The surface this nanobody covered ran from a short strand on the target, across the neighbouring helices and out to the loops at their edges. The target was a RelE/ParE family toxin from a type II toxin-antitoxin system in Burkholderiales. Every structure you will hear about was generated by a model, and every effect on binding was predicted from those structures, never measured.

Here is the target: MHTSGPHITTLKRLPRFERDYKSLSSKLQQAVAAAVADLMKHPIPNSRRLHSLRGHRNPKIFTIDVMSNHAYKISFEIDGETAILRRVATHKHIDDAP

And here is the starting nanobody: EVQLQASGGGLVQAGGSLRLSCAASRSILSFYVLGWYRQAPGKQRELVASITSNGMIVYPDSVKGRFAISRDNAENTVYLQMNSLKPEDTAVYYCNTEDEDGNDFWGQGTQVTVSS

The predicted pose of the binder on its target:
């Protein structure tokens, strides 16, 4: 078997993620759902710009972009094949408090 | 304790349809996430559909456009409509709920077998 990134088959969500999602406009909510679905692709599309956040190693925290303008990101942890969704917010908020 | 009862599985020809049901022992409005997972022999369990209390619906590409999750709050039941079934959809299907504290509850599985 040959893989070049995470293979996500299960999703879990922290309560903070659900609160963040609830506060978003309907259009942004749709974009978030599409981004979350892309997490389950193998590989995750390059347009999502998957990367790990500097300074977060136990656990590692990863982000993907929600929209092409890069204004919003989703932060998450990976545990095996589970993505644990942490937050959805502006890139600055994610950088400050992922 | 939450009890989940999944039903509706069976044997179907490729291209066919099935509707799975998952009855909950209490109101499904009290759960953060309602979902369906499947597990084929020798494979990891994988998400096939979820719907959150906030209305976020997620499907992986393998089923997108073919499967639809829905709920009937009056009957405390979650459904998975499966259309255009393929042999690779053969698996045991499980319904799942997640509460606001992050606790998972799982139903007994129902076998879906798609013959070519």
């Amino acid at each position: 078997m040959h893989t070049s990134g995470p293979h996500i088959t299960t999703l879990k969500r922290l309560p903070r993620f659900e609160r963040d999602y609830k506060s978003l406009s309907s259009k942004l909510q749709q974009a978030v759902a599409a981004a979350v679905a892309d997490l389950m692709k193998h590989p995750i599309p390059n347009s999502r710009r998957l990367h790990s956040l500097r300074g977060h190693r136990n656990p590692k925290i990863f982000t993907i972009d929600v929209m092409s303008n890069h204004a919003y990101k989703i932060s998450f942890e990976i545990d095996g094949e589970t993505a644990i969704l942490r937050r959805v917010a502006t890139h600055k908020h994610i950088d400050d408090a992922p | 304790e939450v009890q989940l009862q999944a039903s509706g599985g069976g044997l179907v020809q490729a291209g066919g349809s099935l509707r799975l049901s998952c009855a909950a022992s209490r109101s499904i409005l009290s759960f953060y996430v309602l979902g369906w997972y499947r597990q084929a022999p020798g494979k990891q369990r994988e998400l096939v559909a979820s719907i959150t209390s906030n209305g976020m619906i997620v499907y992986p590409d393998s089923v997108k456009g073919r499967f639809a999750i829905s709920r009937d709050n009056a009957e405390n039941t979650v459904y998975l409509q499966m259309n255009s079934l393929k042999p690779e959809d053969t698996a045991v299907y499980y319904c799942n709920t997640e509460d606001e504290d992050g606790n998972d509850f799982w139903g007994q599985g129902t076998q879906v077998t798609v013959s070519s």

Numbering runs sequentially along each chain, with no antibody scheme. Each step mutated the baseline, meaning the best design up to that point. The mutated residues always belonged to the binder, and the residues they touched to the target.

We begin in CDR3 with Asp104Phe, where the aspartate formed a salt bridge with the target's Lys12. The predicted verdict was beneficial, and this became the baseline. Phe104 packed against Thr10 and Lys12, while the binder's Glu98 traded its own Lys12 salt bridge for a hydrogen bond to the backbone of Arg13. Lysine has a long hydrocarbon stem, and covering it was probably worth more than an exposed charge pair.

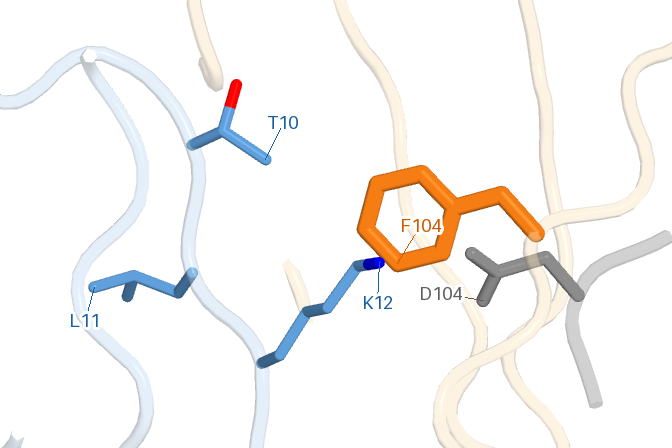
Asp104Phe beside Thr10, Leu11 and Lys12, with the old side chain gray, the new one orange and target residues blue. In every panel, a dashed line is a polar contact in that particular model; the text follows the consensus of the predictions, so the two can differ.

Step two combined Ser50Thr, Gly55Asp and Phe104Tyr. Ser50 hydrogen-bonded to Arg13, Gly55 grazed Tyr21, and Phe104 lay on Thr10 and Lys12. This variant was dropped, with far worse predicted binding. No reliable complex emerged, so the three mutations could not be judged separately.

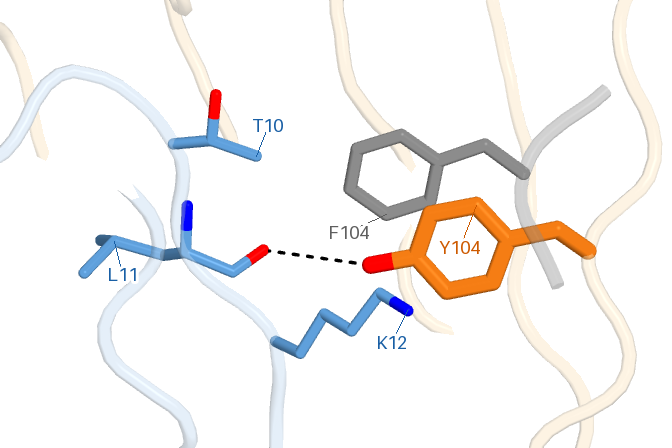
Phe104Tyr with the target's Thr10, Leu11 and Lys12.

Next came Val33Ile, Thr52Ile and Ile57Met. Val33 brushed Arg13 and Ile57 brushed Ala33, while Thr52 packed on Arg13 and Glu18 and hydrogen-bonded to the latter. Our calculations indicated that the trio strongly disfavored complex formation. The binding mode became uncertain, perhaps in part because isoleucine had no hydroxyl to offer Glu18.

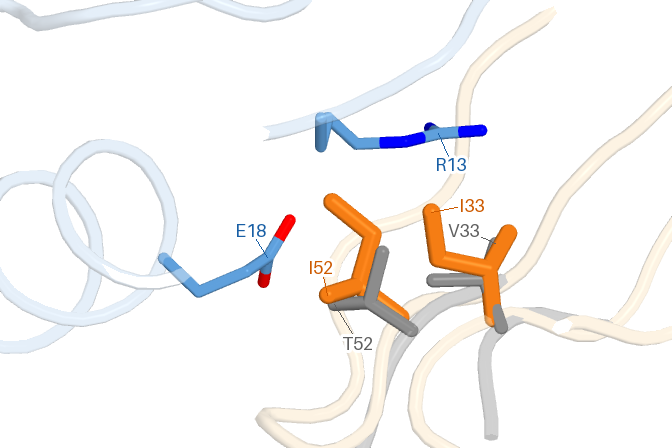
Thr52Ile and Val33Ile near Arg13 and Glu18, with the variant laid onto the earlier design's pose.

Step four was Val33Thr alone, at that light CDR1 contact with Arg13. The computed verdict was severely detrimental. The model could no longer place the binder with confidence. Threonine is nearly the shape of valine, and so faint a contact did not explain the result.

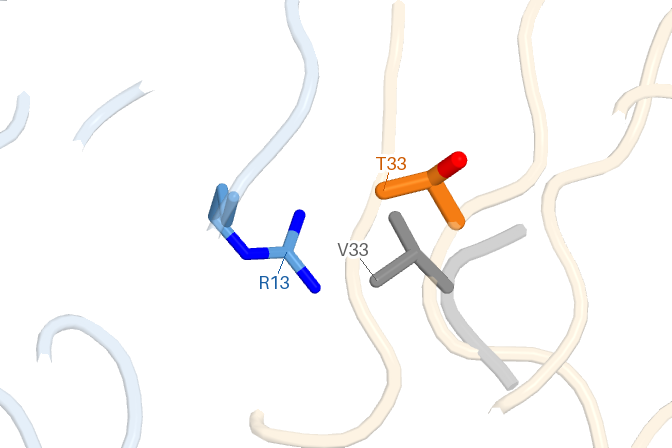
Val33Thr next to the target's Arg13.

Val33Ile then returned with Val58Thr and Tyr59Asp. Besides Val33's brush with Arg13, Val58 sat against Leu11, Val36 and Ala37, and Tyr59 skimmed Ala37 and Met40. The variant was predicted to bind far worse and was set aside. It had no dependable pose. Polar groups on a greasy patch could have been costly, though the isoleucine was also a suspect.

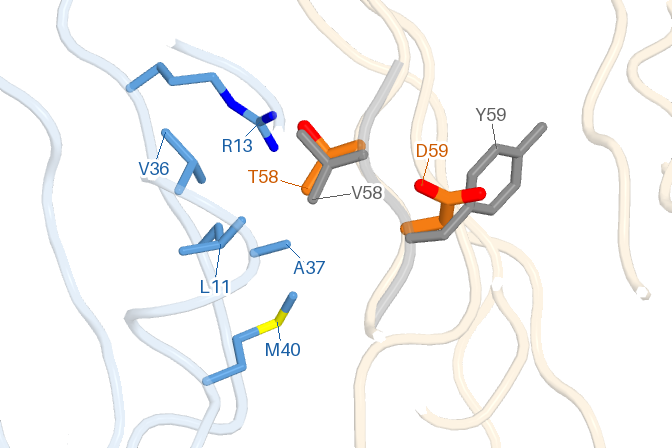
Val58Thr and Tyr59Asp laid onto the earlier design's pose, with Leu11, Arg13, Val36, Ala37 and Met40.

Step six paired Asn54His with Glu100Asp. Asn54, in CDR2, hydrogen-bonded to both the side chain and backbone of Glu18 and leaned on Lys22; Glu100 only just reached Pro15. The calculations indicated that the pair disfavored binding, so the baseline stood. His54 packed against Glu18, Tyr21 and Lys22 without those hydrogen bonds, and Asp100 still grazed Pro15. The lost bonds may have mattered in this setting, but neither mutation was isolated.

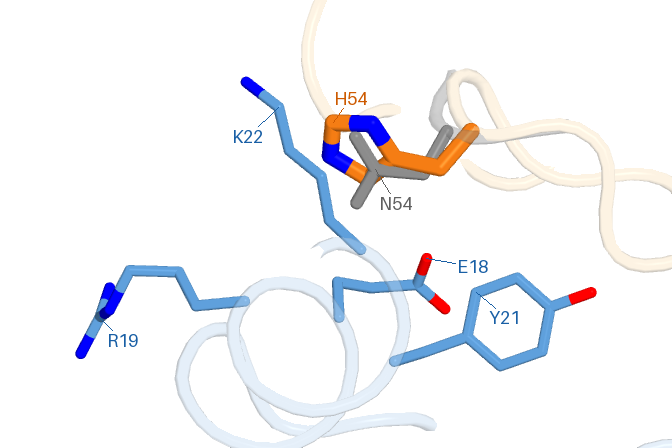
Asn54His among the target's Glu18, Arg19, Tyr21 and Lys22.

Then came Val33Leu and Val58Thr, replacing the valine near Arg13 and the one on Leu11, Val36 and Ala37. The predicted effect was heavily detrimental. No convincing complex formed. Extra bulk at 33 or a hydroxyl against that nonpolar patch could each have been responsible.

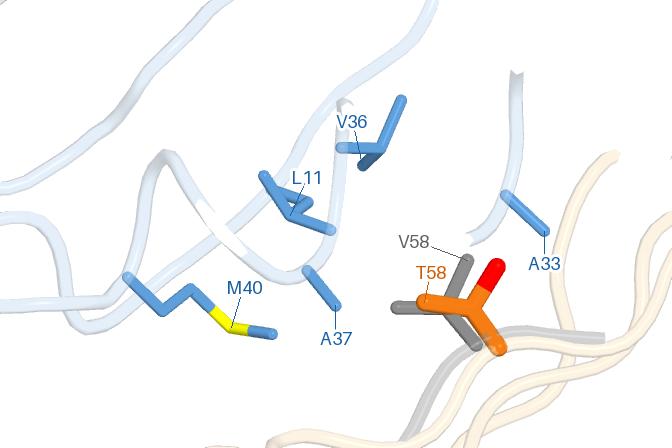
Val58Thr laid onto the earlier design's pose, facing Leu11, Ala33, Val36, Ala37 and Met40.

Step eight made Ser50Arg and Phe104His, changing a hydrogen-bond partner of Arg13 and the ring over Thr10 and Lys12. Predicted binding was much worse, and the variant was dropped. Its placement was unreliable. A long, positive side chain beside the target's own arginine was a plausible problem, although the histidine may have contributed.

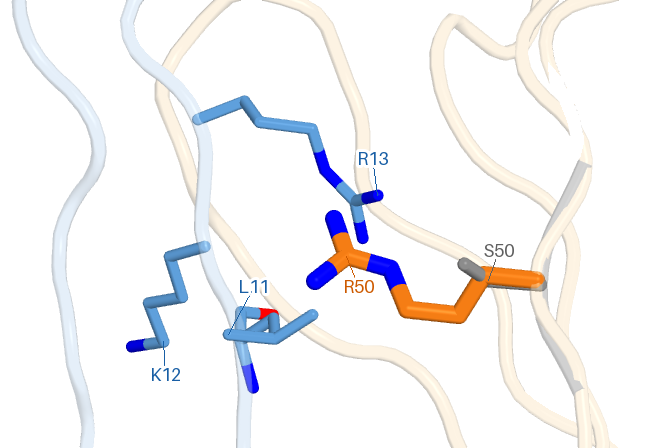
Ser50Arg laid onto the earlier design's pose, beside Leu11, Lys12 and Arg13.

Gly55Tyr followed, at the CDR2 glycine that just reached Tyr21. Our calculations indicated that it disfavored complex formation. The tyrosine found no lasting partner, and the binder's Gln44 lost its packing on Glu81. Glycine allows backbone shapes that other residues resist, and this loop may have needed one.

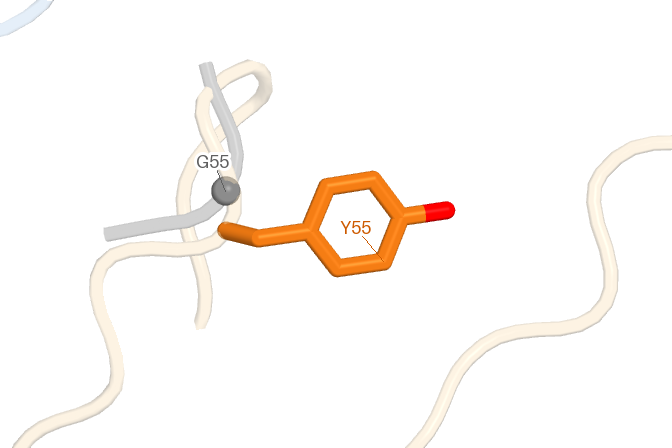
Gly55Tyr, with no target residue close enough to be drawn.

Step ten was Thr52Val, at the threonine that lay against Arg13 and hydrogen-bonded to Glu18. The computed verdict was strongly detrimental. The model settled on no trustworthy pose. Valine keeps threonine's shape but replaces its hydroxyl with a methyl, which suggested that the bond to Glu18 mattered.

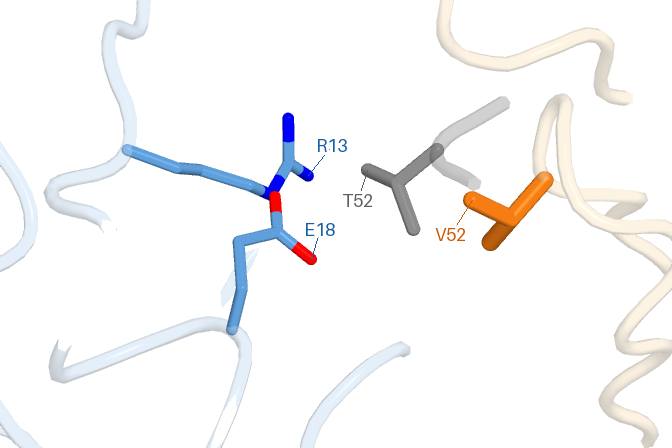
Thr52Val between the target's Arg13 and Glu18.

Back in CDR3, Glu98Asp changed a residue that packed on Lys12 and hydrogen-bonded to the backbone of Arg13. This variant was expected to bind far worse and was discarded. It gave no confident structure. Aspartate keeps the charge but is one carbon shorter, so reach was the likely issue.

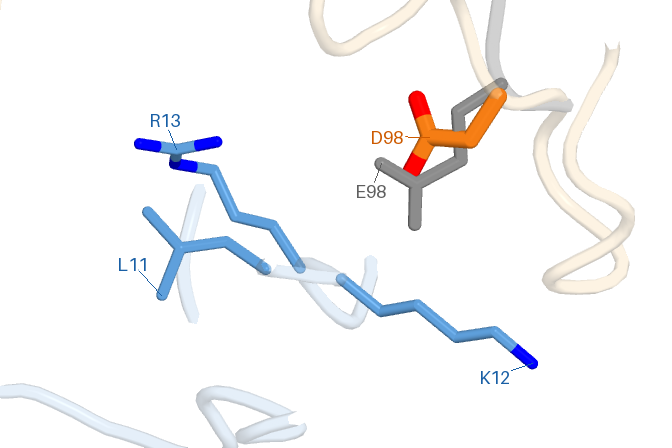
Glu98Asp alongside the target's Leu11, Lys12 and Arg13.

Step twelve combined Gly55Ser, at the edge of Tyr21, with Tyr59Gln, at the edge of Ala37 and Met40. The calculations indicated that the pair disfavored binding, and the baseline stayed. Gln59 kept the same faint contacts, while Ser55 made no steady ones. That fitted a preference for glycine at 55, without proving it.

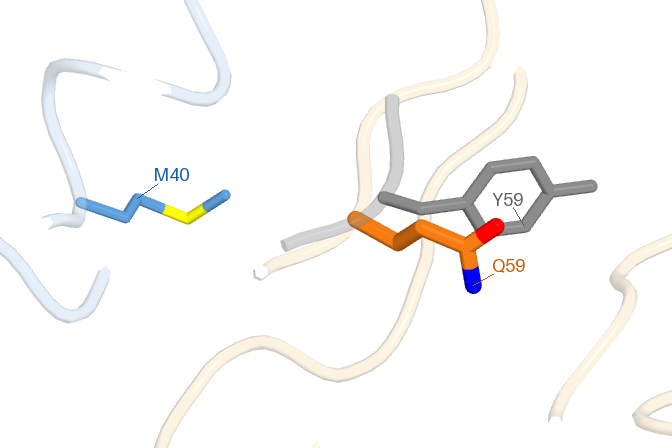
Tyr59Gln near the target's Met40.

Next were Thr52Ser and Asn54His. Both old residues hydrogen-bonded to Glu18, with Thr52 also against Arg13 and Asn54 against Lys22. The predicted verdict was strongly beneficial, giving a new baseline. Ser52 kept the Glu18 bond, and His54 packed on Glu18 and Lys22. The binder's Tyr32 gained a hydrogen bond to the Arg13 backbone, while Ser50 lost its bond to Arg13 and Met56 its contact with Val32. Remember that His54 had appeared in a losing pair. Perhaps removing threonine's methyl while keeping its hydroxyl let the loop accommodate the ring, but the credit belonged to the two mutations together.

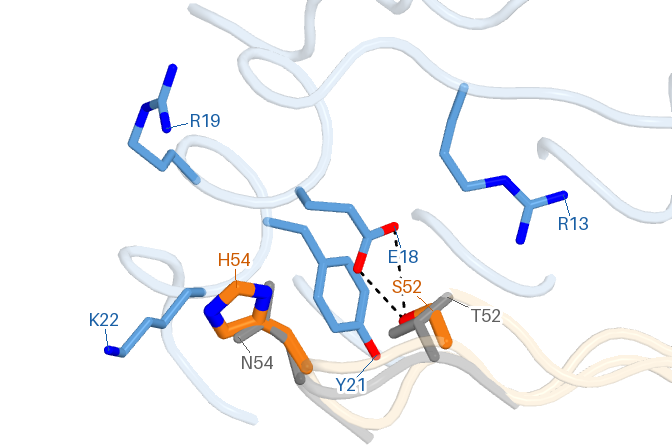
Asn54His and Thr52Ser with Arg13, Glu18, Arg19, Tyr21 and Lys22.

Step fourteen brought Tyr32Ile, Val33Ser and Met56Leu. Tyr32 packed on Arg13 and Glu18 and hydrogen-bonded to the backbone of Arg13 and Leu14. Val33 rested on Arg13, and Met56 on Phe17, Tyr21, Ala33 and Val36. This one was a keeper, predicted to bind better, and all three mutations went forward. Ile32 packed on Arg13, Pro15 and Glu18, Ser33 stayed on Arg13, and Leu56 kept all of methionine's partners except Val36. The binder's Ser53 gained hydrogen bonds to Glu18, and His54 reached Tyr21. Smaller side chains may have let the loops sit closer. That serine was tolerated where threonine had not been could reflect its size or its changed neighbours.

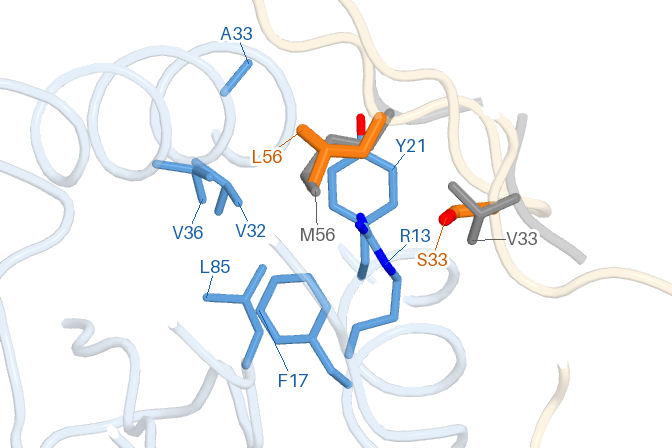
Met56Leu and Val33Ser with Arg13, Phe17, Tyr21, Val32, Ala33, Val36 and Leu85.

Tyr59Gln then came back alone, with the tyrosine now only skimming Ala37. Our calculations indicated that it was roughly neutral, and it was not carried forward. Gln59 skimmed Ala37 too, while the binder's Ser33 and Arg45 gained hydrogen bonds to Arg13 and Thr9, respectively. This pointed toward Gly55Ser as the trouble in step twelve, although the baseline had changed since.

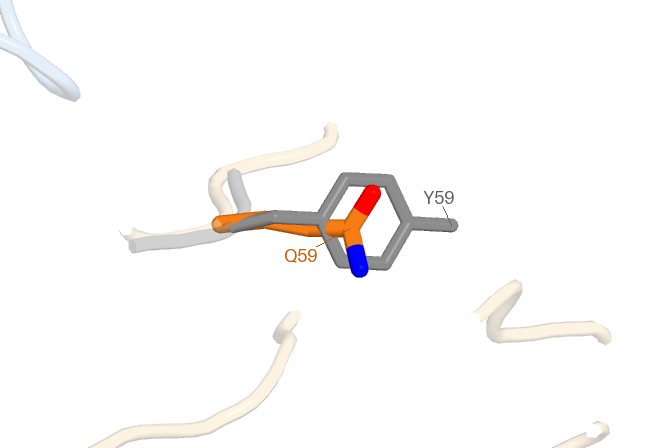
Tyr59Gln, with no target residue near enough to be shown.

Step sixteen made Leu56Phe and Val58Asp. The leucine lay on Phe17, Tyr21 and Ala33, and the valine on Leu11, Val36 and Ala37. The computed verdict was severely detrimental. No credible pose remained. Burying a charge against nonpolar residues is usually expensive, and the larger ring may also have crowded the helices.

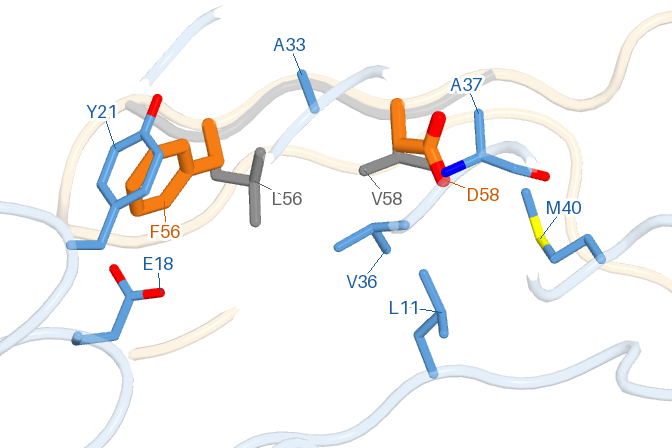
Leu56Phe and Val58Asp laid onto the earlier design's pose, with Leu11, Glu18, Tyr21, Ala33, Val36, Ala37 and Met40.

Ser30Asp changed a CDR1 residue with no regular target contact. The prediction was no real gain or loss, so the baseline held. Asp30 found no partner either, and His54 slipped off Tyr21. The new charge was presumably too far from the target to matter.

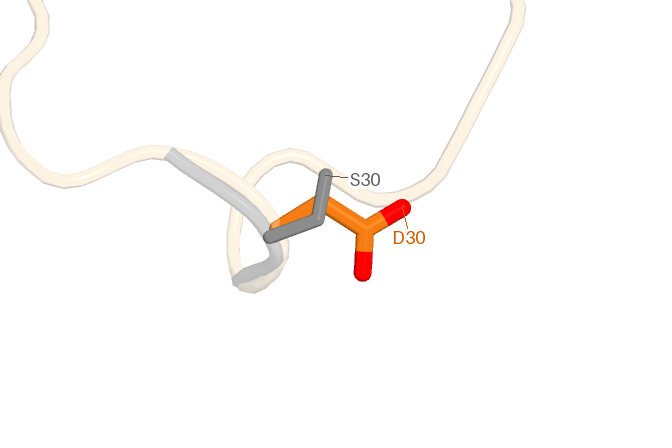
Ser30Asp, with no target residue within drawing range.

Step eighteen combined Ile32Met, Leu34Ala and Phe104Leu. Ile32 touched Arg13, Pro15 and Glu18, Leu34 had no steady partner, and Phe104 covered Thr10 and Lys12. The calculations indicated a roughly neutral effect, and the baseline was retained. Met32 kept Pro15 and Glu18, Ala34 stayed out of contact, and Leu104 kept only Lys12. The binder's Glu46 and Leu47 lost their hold on Thr9, and Leu47 also left Leu11. Meanwhile its Ser33, Gln44 and Arg45 gained hydrogen bonds to Arg13, His7 and Thr10, respectively, so the changes may have cancelled out.

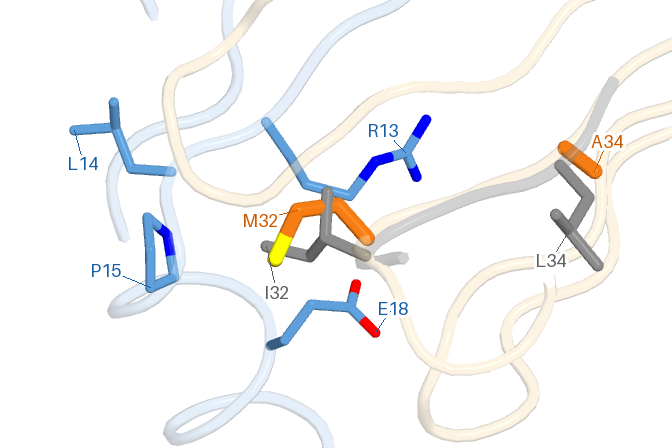
Ile32Met and Leu34Ala near Arg13, Leu14, Pro15 and Glu18.

The best design overall was therefore the one from step fourteen, carrying Tyr32Ile, Val33Ser, Thr52Ser, Asn54His, Met56Leu and Asp104Phe. It had a confidently modelled interface and was predicted to bind far better than the start.

Here is its sequence: EVQLQASGGGLVQAGGSLRLSCAASRSILSFISLGWYRQAPGKQRELVASISSHGLIVYPDSVKGRFAISRDNAENTVYLQMNSLKPEDTAVYYCNTEDEDGNFFWGQGTQVTVSS

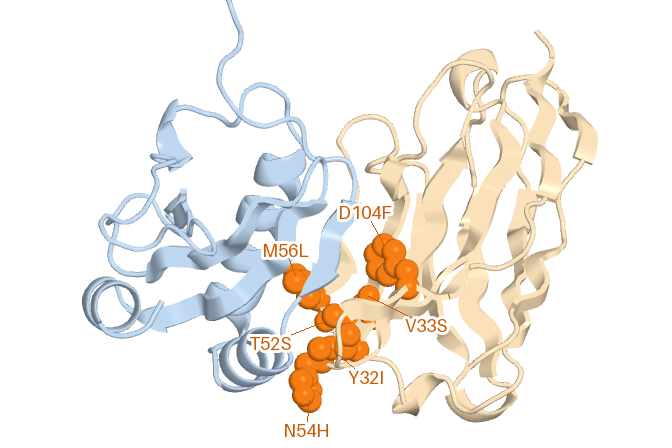
The final complex, with the target pale blue, the binder pale orange and side chains that differ from the start as orange spheres.

So what did this target want? Along its strand, the predictions favored a nonpolar side chain at binder position 104, over Lys12, and a full-length glutamate at 98, reaching Arg13. The framework supported these throughout the final complex, with Tyr37 on Thr10, Leu47 pairing backbones with Thr9, and Asp61 forming a salt bridge with Lys41.

Around the target's Glu18, they favored small hydrogen-bonding residues, Ser52 and Ser53, with histidine at 54 when serine occupied 52. Nearby, Ile32 and Ser33 fitted against Arg13 as part of a combined change. The nonpolar face of the helices was best served by modest hydrophobic side chains, Leu56 and Val58.

The predictions argued against removing the hydroxyl at 52, shortening Glu98, replacing Gly55 or putting threonine at 33. Larger residues at 33 or 50 and polar ones at 58 also looked unpromising, though they were only tried alongside other mutations. Positions 30 and 59 had little predicted influence in the single mutations tried, and whether any of these designs really binds remains a question for experiment.